# Designing a minibinder for a LuxR family regulator

The binder covers a largely helical surface of a LuxR family transcriptional regulator from Micromonospora, where nonpolar side chains lie among arginines and exposed backbone groups.

Target sequence: MTTPTTTDVPTIAPADLIAVRLLAEGYTVFQIARKLNVGESAMCMRLSRMRDRIAARTNAHAIVILARAGQLDLRERTR

Starting 90-residue binder: SEELSPNERASNAFFQTLVEVLILEEEGGEPLSVDEVLKIMKKRFKKNGVKLSKSDLIAVFDENFGDEEEEDDEADEILKLIKKALKKLQ

Modelled complex:
Amino acid sequence: MTTPTTTDVPTIAPADLIAVRLLAEGYTVFQIARKLNVGESAMCMRLSRMRDRIAARTNAHAIVILARAGQLDLRERTR
Amino acid sequence: SEELSPNERASNAFFQTLVEVLILEEEGGEPLSVDEVLKIMKKRFKKNGVKLSKSDLIAVFDENFGDEEEEDDEADEILKLIKKALKKLQ
């Protein structure tokens, strides 16, 4: 069992980072899917795969991992 | 299109609490106390119109933030701190 660290966190795709930033801004997965013009199931699957890549158990866990790895600037706003 | 369910309002408040706690931790260089996190959380509950019972809030938290059973890492510490603050809510 491996705990993620900042040195081991893979860089996620820019499209996935946009979705995670919207989560951090307080949008639901369904709202994000609508904003990005993708299906709700497809959005859930994309976020699930992203979580697997960085060993995150939940979207909240992913936000912490990505923010501490420097991939997510919590002070920035999505459009 | 702007209407949120009670659970969605609570989830928003939890994510906003997480982000504010993360920003303050980075600025201060040390973890916040449980009471400091609780203060932030209560502010976010008010701003988002959160009106769920404590047990319903815990359920929303666990669904979105996970049950902290097995992992020991730095990410889990901040999530555990937020859950501790939630459990202190009267």
């Amino acid at each position: 069992m491996t705990t993620p660290t900042t040195t081991d966190v893979p860089t996620i795709a820019p499209a996935d980072l946009i979705a995670v930033r919207l989560l951090a801004e307080g949008y639901t997965v369904f709202q994000i899917a609508r904003k990005l013009n993708v299906g709700e199931s497809a959005m859930c699957m994309r976020l699930s795969r992203m979580r697997d890549r960085i060993a995150a158990r939940t979207n909240a866990h992913a936000i912490v991992i990505l923010a501490r790895a420097g991939q997510l600037d919590l002070r920035e706003r999505t459009r | 299109s702007e209407e949120l369910s009670p659970n969605e309002r609570a989830s928003n408040a939890f994510f906003q609490t997480l982000v504010e706690v993360l920003i303050l931790e980075e600025e201060g260089g040390e973890p916040l106390s449980v009471d400091e996190v609780l203060k932030i959380m209560k502010k976010r509950f008010k701003k988002n119109g959160v009106k769920l019972s404590k047990s319903d809030l815990i359920a929303v938290f666990d669904e979105n933030f996970g049950d902290e059973e097995e992992e020991d890492d730095e990410a889990d510490e901040i999530l555990k701190l937020i859950k501790k603050a939630l459990k202190k809510l009267q």

All structures here are computed, and the binding outcomes are inferred from them without any measurement. Each variant is compared with the parent, the best design so far. Residues belong to the binder unless marked as the target's.

## 1. Q16R and E70G

Q16 in helix 1 grazes target E25, while loop residue E70 has no steady contact. Is predicted binding lost with these mutations?

Prediction: No, it improves, and this variant becomes the parent. R16 hydrogen-bonds to the backbone of target E25, probably helped by its longer reach. G70 makes no steady contact but could also contribute.

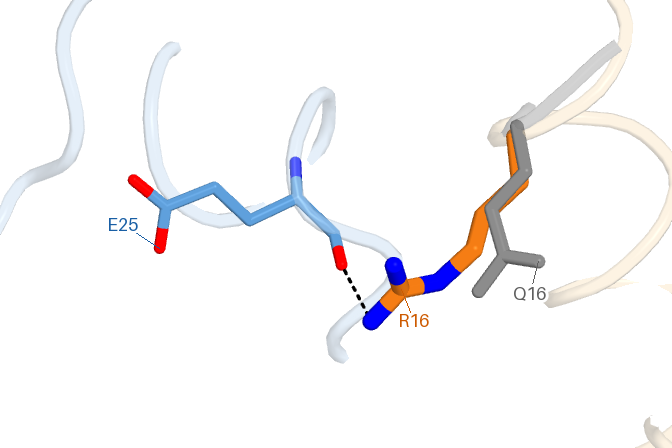
Q16R beside target E25, with the old side chain gray, the new one orange and target residues blue. Here and below, any dashes link polar atoms that lie close in one sampled model; the discussion ignores those that don't recur across predictions.

## 2. L22Y and I23Q

In helix 1, L22 rests against target V64 and L74, and I23 against target L74 and R75. Would the modelled binder bind better or worse?

Prediction: Far worse. The binder sits differently, with Y22 hydrogen-bonding to target T58 and touching target A60, H61 and V64, and Q23 meeting target V64. Both leave target L74, suggesting that this patch suits aliphatic side chains.

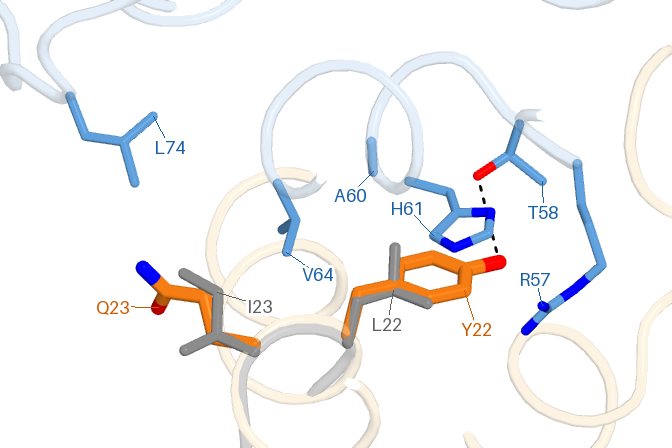
L22Y and I23Q, with the parent overlaid on the new pose, near target T58, H61, V64 and L74.

## 3. F15M and A75L

F15 in helix 1 lies against target N59, A60 and I63, and A75 in helix 4 touches target V64. Does this variant outperform the parent in predicted binding?

Prediction: No, it falls far short. M15 keeps the same partners and L75 adds target H61, but L18 loses target I63 and V64. Losing the ring or enlarging position 75 may disturb the neighbouring packing.

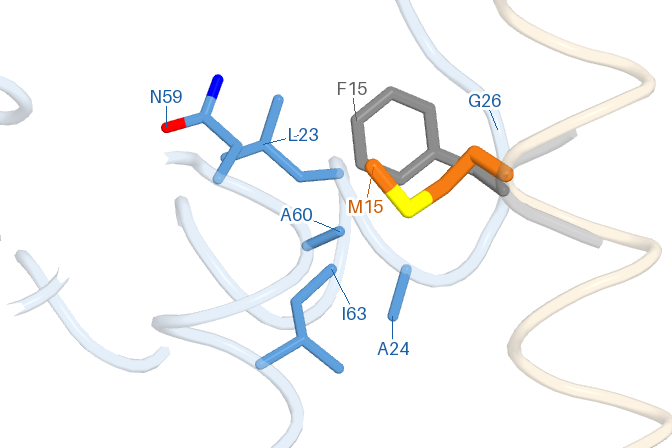
F15M near target N59, A60 and I63.

## 4. D67E and I78L

Loop residue D67 has no steady contact, and I78 in helix 4 only brushes target R68. Is binding expected to suffer?

Prediction: No, it is preserved, and the parent stays. E67 remains free, while L78 brushes target V64 and R68. Both mutations conserve chemistry at the margins, which probably explains the tolerance.

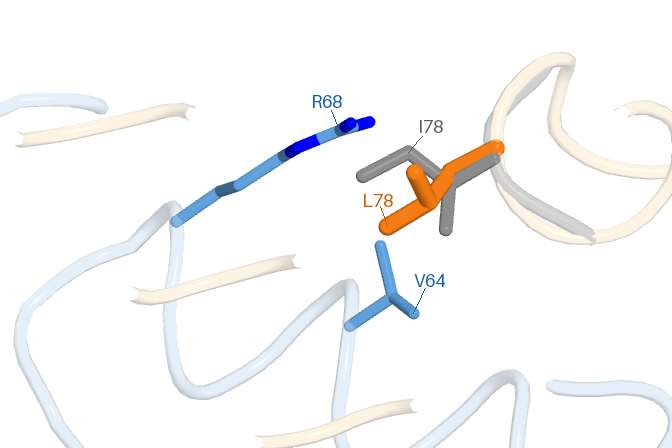
I78L beside target V64 and R68.

## 5. E74Q and L79Y

In helix 4, E74 has a backbone hydrogen bond with target R68, and L79 leans on target H61. Should computed binding get better or worse?

Prediction: Much worse. Q74 hardly reaches target R68, though Y79 touches target A60 and H61 and hydrogen-bonds to the latter's backbone. Removing an acid near the arginine, or fitting in a bulky ring, may outweigh those additions.

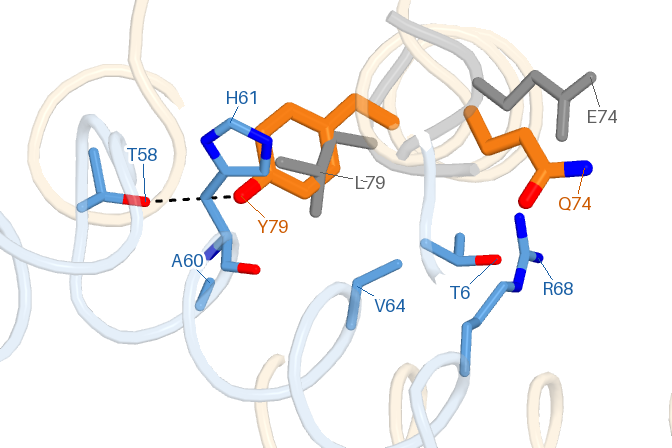
L79Y and E74Q near target A60, H61, V64 and R68.

## 6. L22V and D73F

L22 contacts target V64 and L74, and loop residue D73 hydrogen-bonds to target H61 in this parent. Is the variant predicted to beat the parent?

Prediction: No, it does far worse, with no reliable placement on the target. Valine may fit the leucine's site poorly, and phenylalanine cannot replace the aspartate's hydrogen bond.

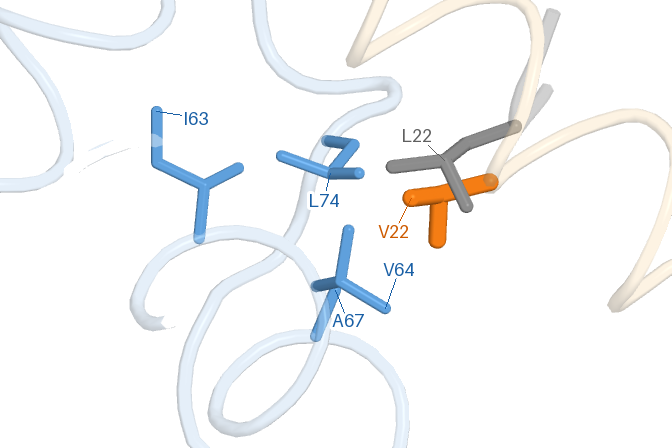
L22V near target I63, V64, A67 and L74.

## 7. E25I and D73E

E25 in helix 1 forms a salt bridge with target R68, and D73 bonds to target H61. Do these mutations cost predicted binding?

Prediction: No, it holds about level, and the parent is kept. Neither new residue makes steady contact, and E74 and A75 lose theirs. D76 switches its salt bridge from target R57 to target R68, which may compensate.

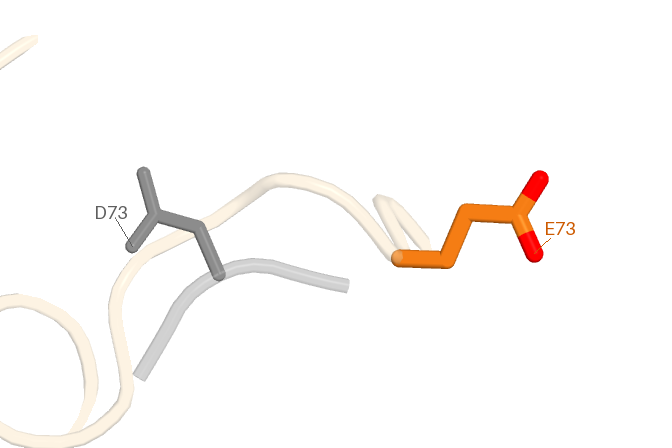
D73E, with the parent overlaid on the new pose and no target residue close enough to draw.

## 8. N12H and L22P

N12 in helix 1 hydrogen-bonds to the backbone of target G26, and L22 covers target V64 and L74. Would the model bind better or worse?

Prediction: Worse. H12 bonds to the backbone of target E25 and G26, and P22 touches target V64, A67 and R68. The binder shifts, pulling F15 off target N59 and A60, perhaps because proline distorts the helix.

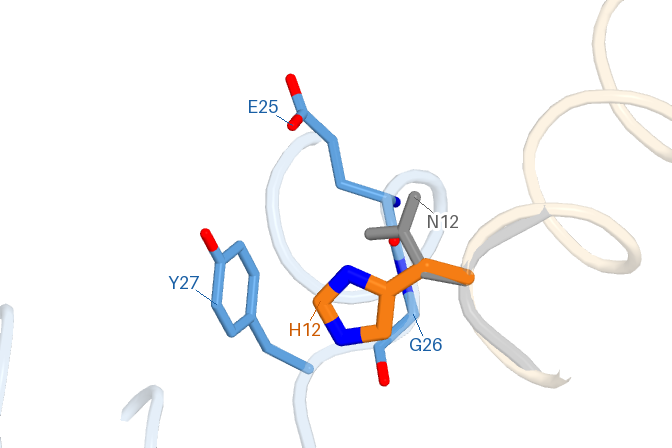
N12H beside target E25, G26 and Y27, with the parent overlaid on the new pose.

## 9. E2P and E8D

E2, in the opening loop, forms a salt bridge with target R34, and E8 in helix 1 touches target T28. Does the variant outperform the parent in the model?

Prediction: Yes, and it becomes the new parent. P2 gives up the salt bridge, while D8 still touches target T28. These contacts do not explain the gain.

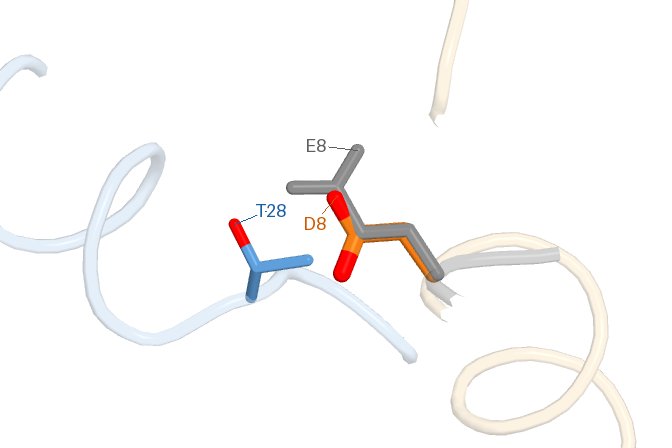
E8D beside target T28.

## 10. F15L and E25K

F15 lies on target N59, A60 and I63, and E25 pairs with target R68. Is predicted binding lost?

Prediction: Yes, it declines sharply, and no dependable complex emerges. Leucine may leave the ring's space underfilled, while lysine brings a positive charge toward the arginine.

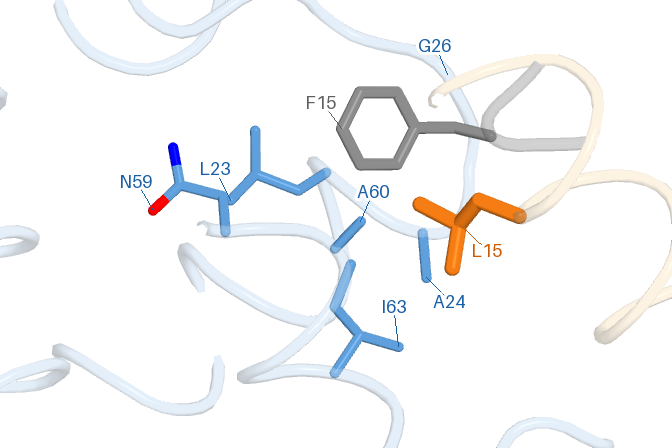
F15L near target N59, A60 and I63.

## 11. E26D and E74S

E26 in helix 1 forms a salt bridge with target R75, and E74 has its backbone bond with target R68. Should modelled binding be better or worse?

Prediction: Worse. D26 keeps the salt bridge, but S74 has no steady contact. Variant 7 lost that backbone bond without penalty, so the missing charge at 74 or the shorter reach at 26 may matter more.

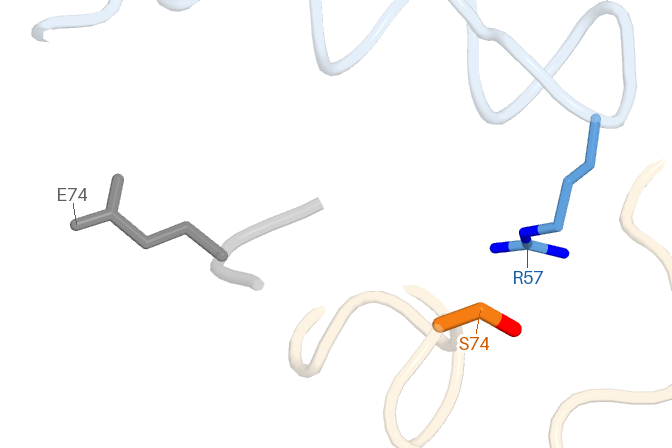
E74S, with the parent overlaid on the new pose and target R57 drawn.

## 12. R16Q and D67A

R16 bonds to the backbone of target E25, while D67 has no steady partner. Is this variant expected to bind better than the parent?

Prediction: No, it underperforms. Q16 only grazes target E25 and G26, A67 stays free, and N64 loses a backbone hydrogen bond with target A60. Together with variant 1, this suggests arginine helps, though neither tests it alone.

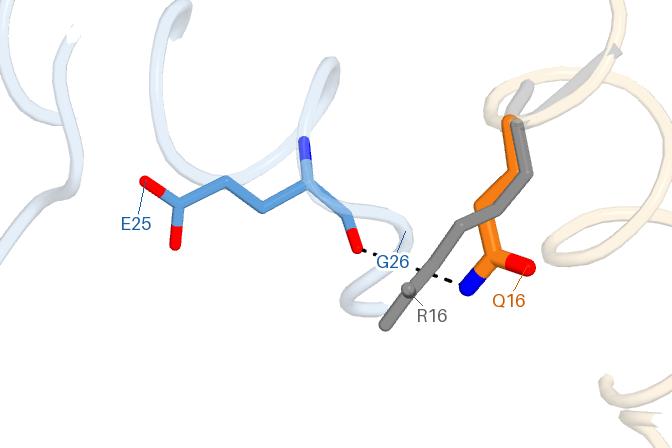
R16Q beside target E25 and G26.

## 13. L18R and E25I

L18 in helix 1 nestles against target A60, I63 and V64, and E25 pairs with target R68. Does computed binding drop?

Prediction: Yes, steeply, leaving the binder's position uncertain. Since variant 7 tolerated E25I, the likelier cause is arginine's charge on a nonpolar patch.

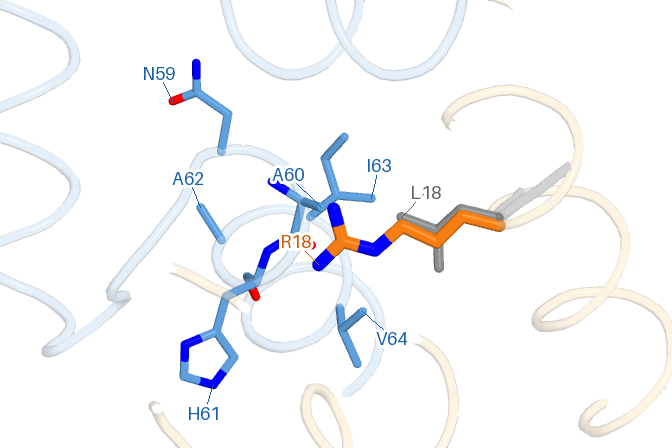
L18R, overlaid on the parent's pose, near target A60, I63 and V64.

## 14. E26M and E71P

E26 pairs with target R75, and loop residue E71 just reaches target R57. Would the modelled binder do better or worse?

Prediction: Neither, it should be similar, so the parent stays. M26 trades the salt bridge for contact with target A67, which may offset the loss. P71 still skims target R57, and R16 moves its backbone partner to target A24.

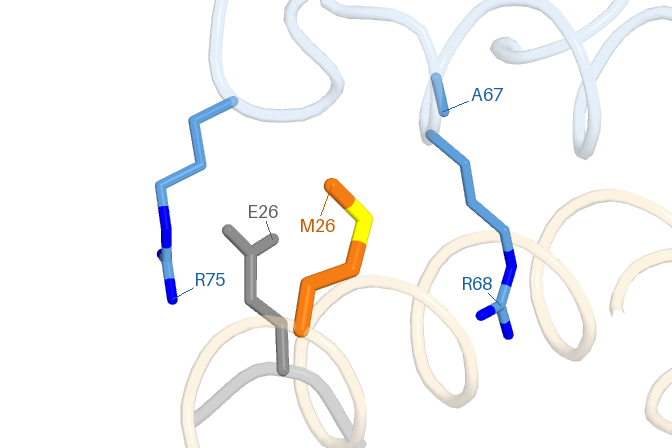
E26M near target A67, R68 and R75.

## 15. L22M and D76E

L22 sits on target V64 and L74, while D76 in helix 4 now only grazes target R57 and H61. Does the variant surpass the parent in predicted binding?

Prediction: No, it fares far worse and finds no convincing pose. Methionine is also nonpolar, so leucine's branched shape may matter, although D76E could share the blame.

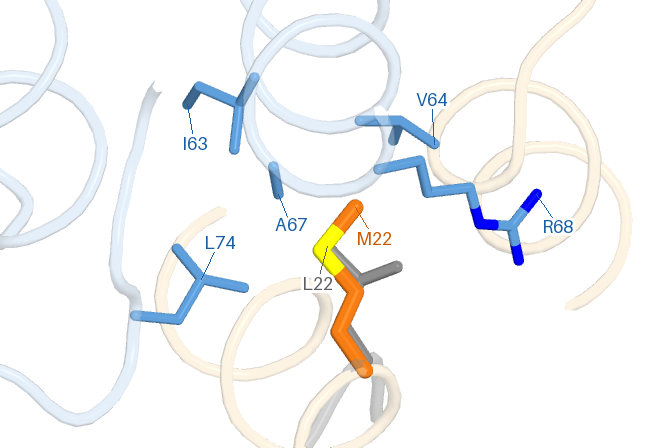
L22M, overlaid on the parent's pose, near target V64, A67 and L74.

## 16. D8L and F65K

D8 touches target T28, and F65 in helix 3 rests on target A60. Is binding predicted to weaken?

Prediction: Yes, greatly. L8 keeps its contact, but K65 exchanges the packing for a backbone hydrogen bond with target T58, and N64 loses its bond with target A60. Lysine is probably a poor cover for that alanine.

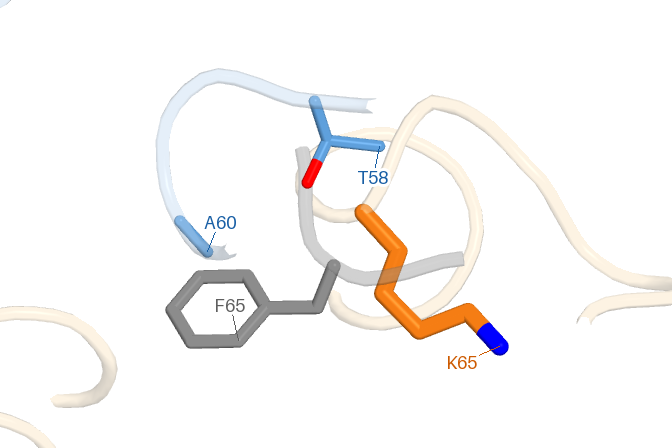
F65K beside target T58 and A60.

## 17. L18F and G66T

L18 contacts target A60, I63 and V64, and loop residue G66 skims target T58. Should computed binding be better or worse?

Prediction: Far worse. F18 loses target I63, T66 has no steady contact, and the salt bridges of E25 and E26 disappear. The ring may wedge helix 1 away, or the loop may need glycine's flexibility.

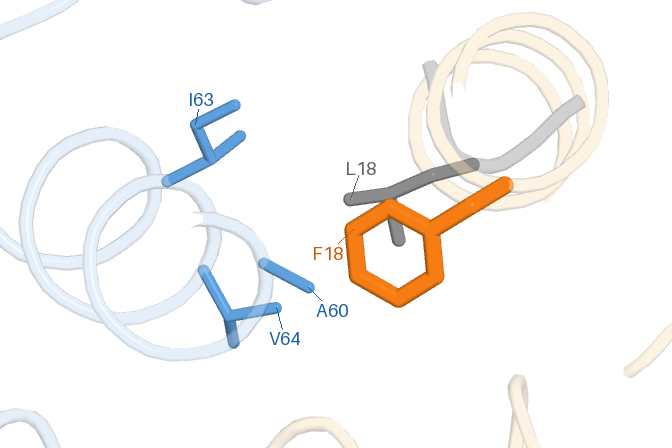
L18F against target A60, I63 and V64.

## 18. L18M and N64L

L18 occupies the same nonpolar patch, and N64 in helix 3 makes backbone hydrogen bonds with target T58 and A60. Is the variant predicted to outperform the parent?

Prediction: No, it trails by a wide margin. M18 keeps target I63 and V64 but loses target A60, while L64 forms neither bond. Either mutation could loosen the fit around that alanine.

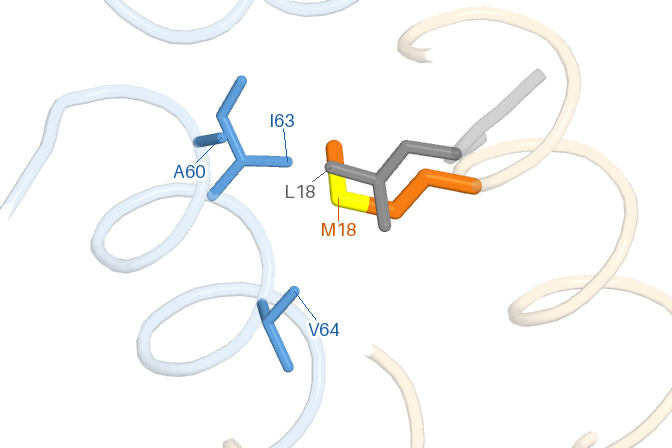
L18M against target A60, I63 and V64.

## 19. F15H and E71Q

F15 covers target N59, A60 and I63, and E71 brushes target R57. Is modelled binding lost?

Prediction: Yes, it declines. Q71 settles against target R57, but H15 leaves the patch for target G26, and N64 loses its bond with target A60. A smaller, polar ring seems less suited to this surface.

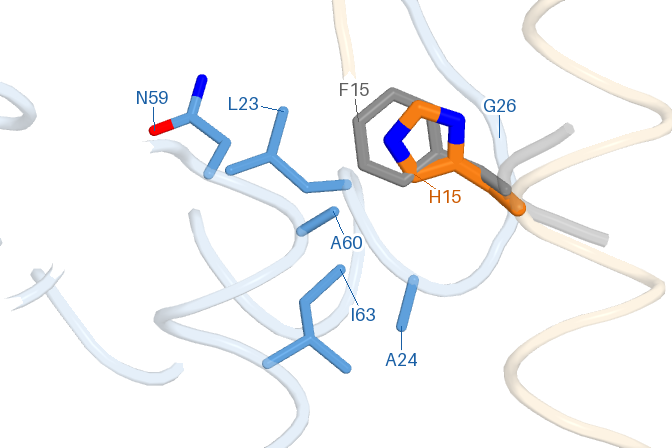
F15H near target G26, N59, A60 and I63.

## What this target wants

The best design is variant 9, carrying E2P, E8D, Q16R and E70G. Its interface is modelled with confidence, and its predicted binding is far better than the starting design's.

Final sequence: SPELSPNDRASNAFFRTLVEVLILEEEGGEPLSVDEVLKIMKKRFKKNGVKLSKSDLIAVFDENFGDEEGEDDEADEILKLIKKALKKLQ

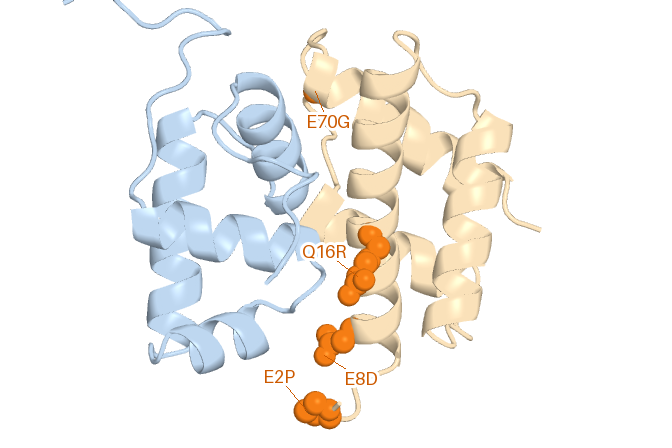
The final complex, with the target pale blue, the binder pale orange and the mutated side chains as orange spheres.

The predictions favor a closely fitted nonpolar face on helix 1: phenylalanine at 15 and leucines at 18 and 22, covering target A60, I63, V64 and L74, with V19 and I23 alongside. Every variant altering 15, 18 or 22 does worse, even with similar chemistry, although each carries a second mutation.

Around this core, they favor N12 and R16 as hydrogen-bond donors to the backbone of target G26 and E25, and N64 and F65 beside target A60. In helix 4, they lean toward an acid at 74, a small residue at 75 and leucine at 79. Acids at 25 to 27 complement target R68 and R75, though those at 25 and 26 appear replaceable when other contacts form.

The changes to avoid, on these predictions, are charge, extra bulk or proline in the core, and trading its packing for new contacts elsewhere.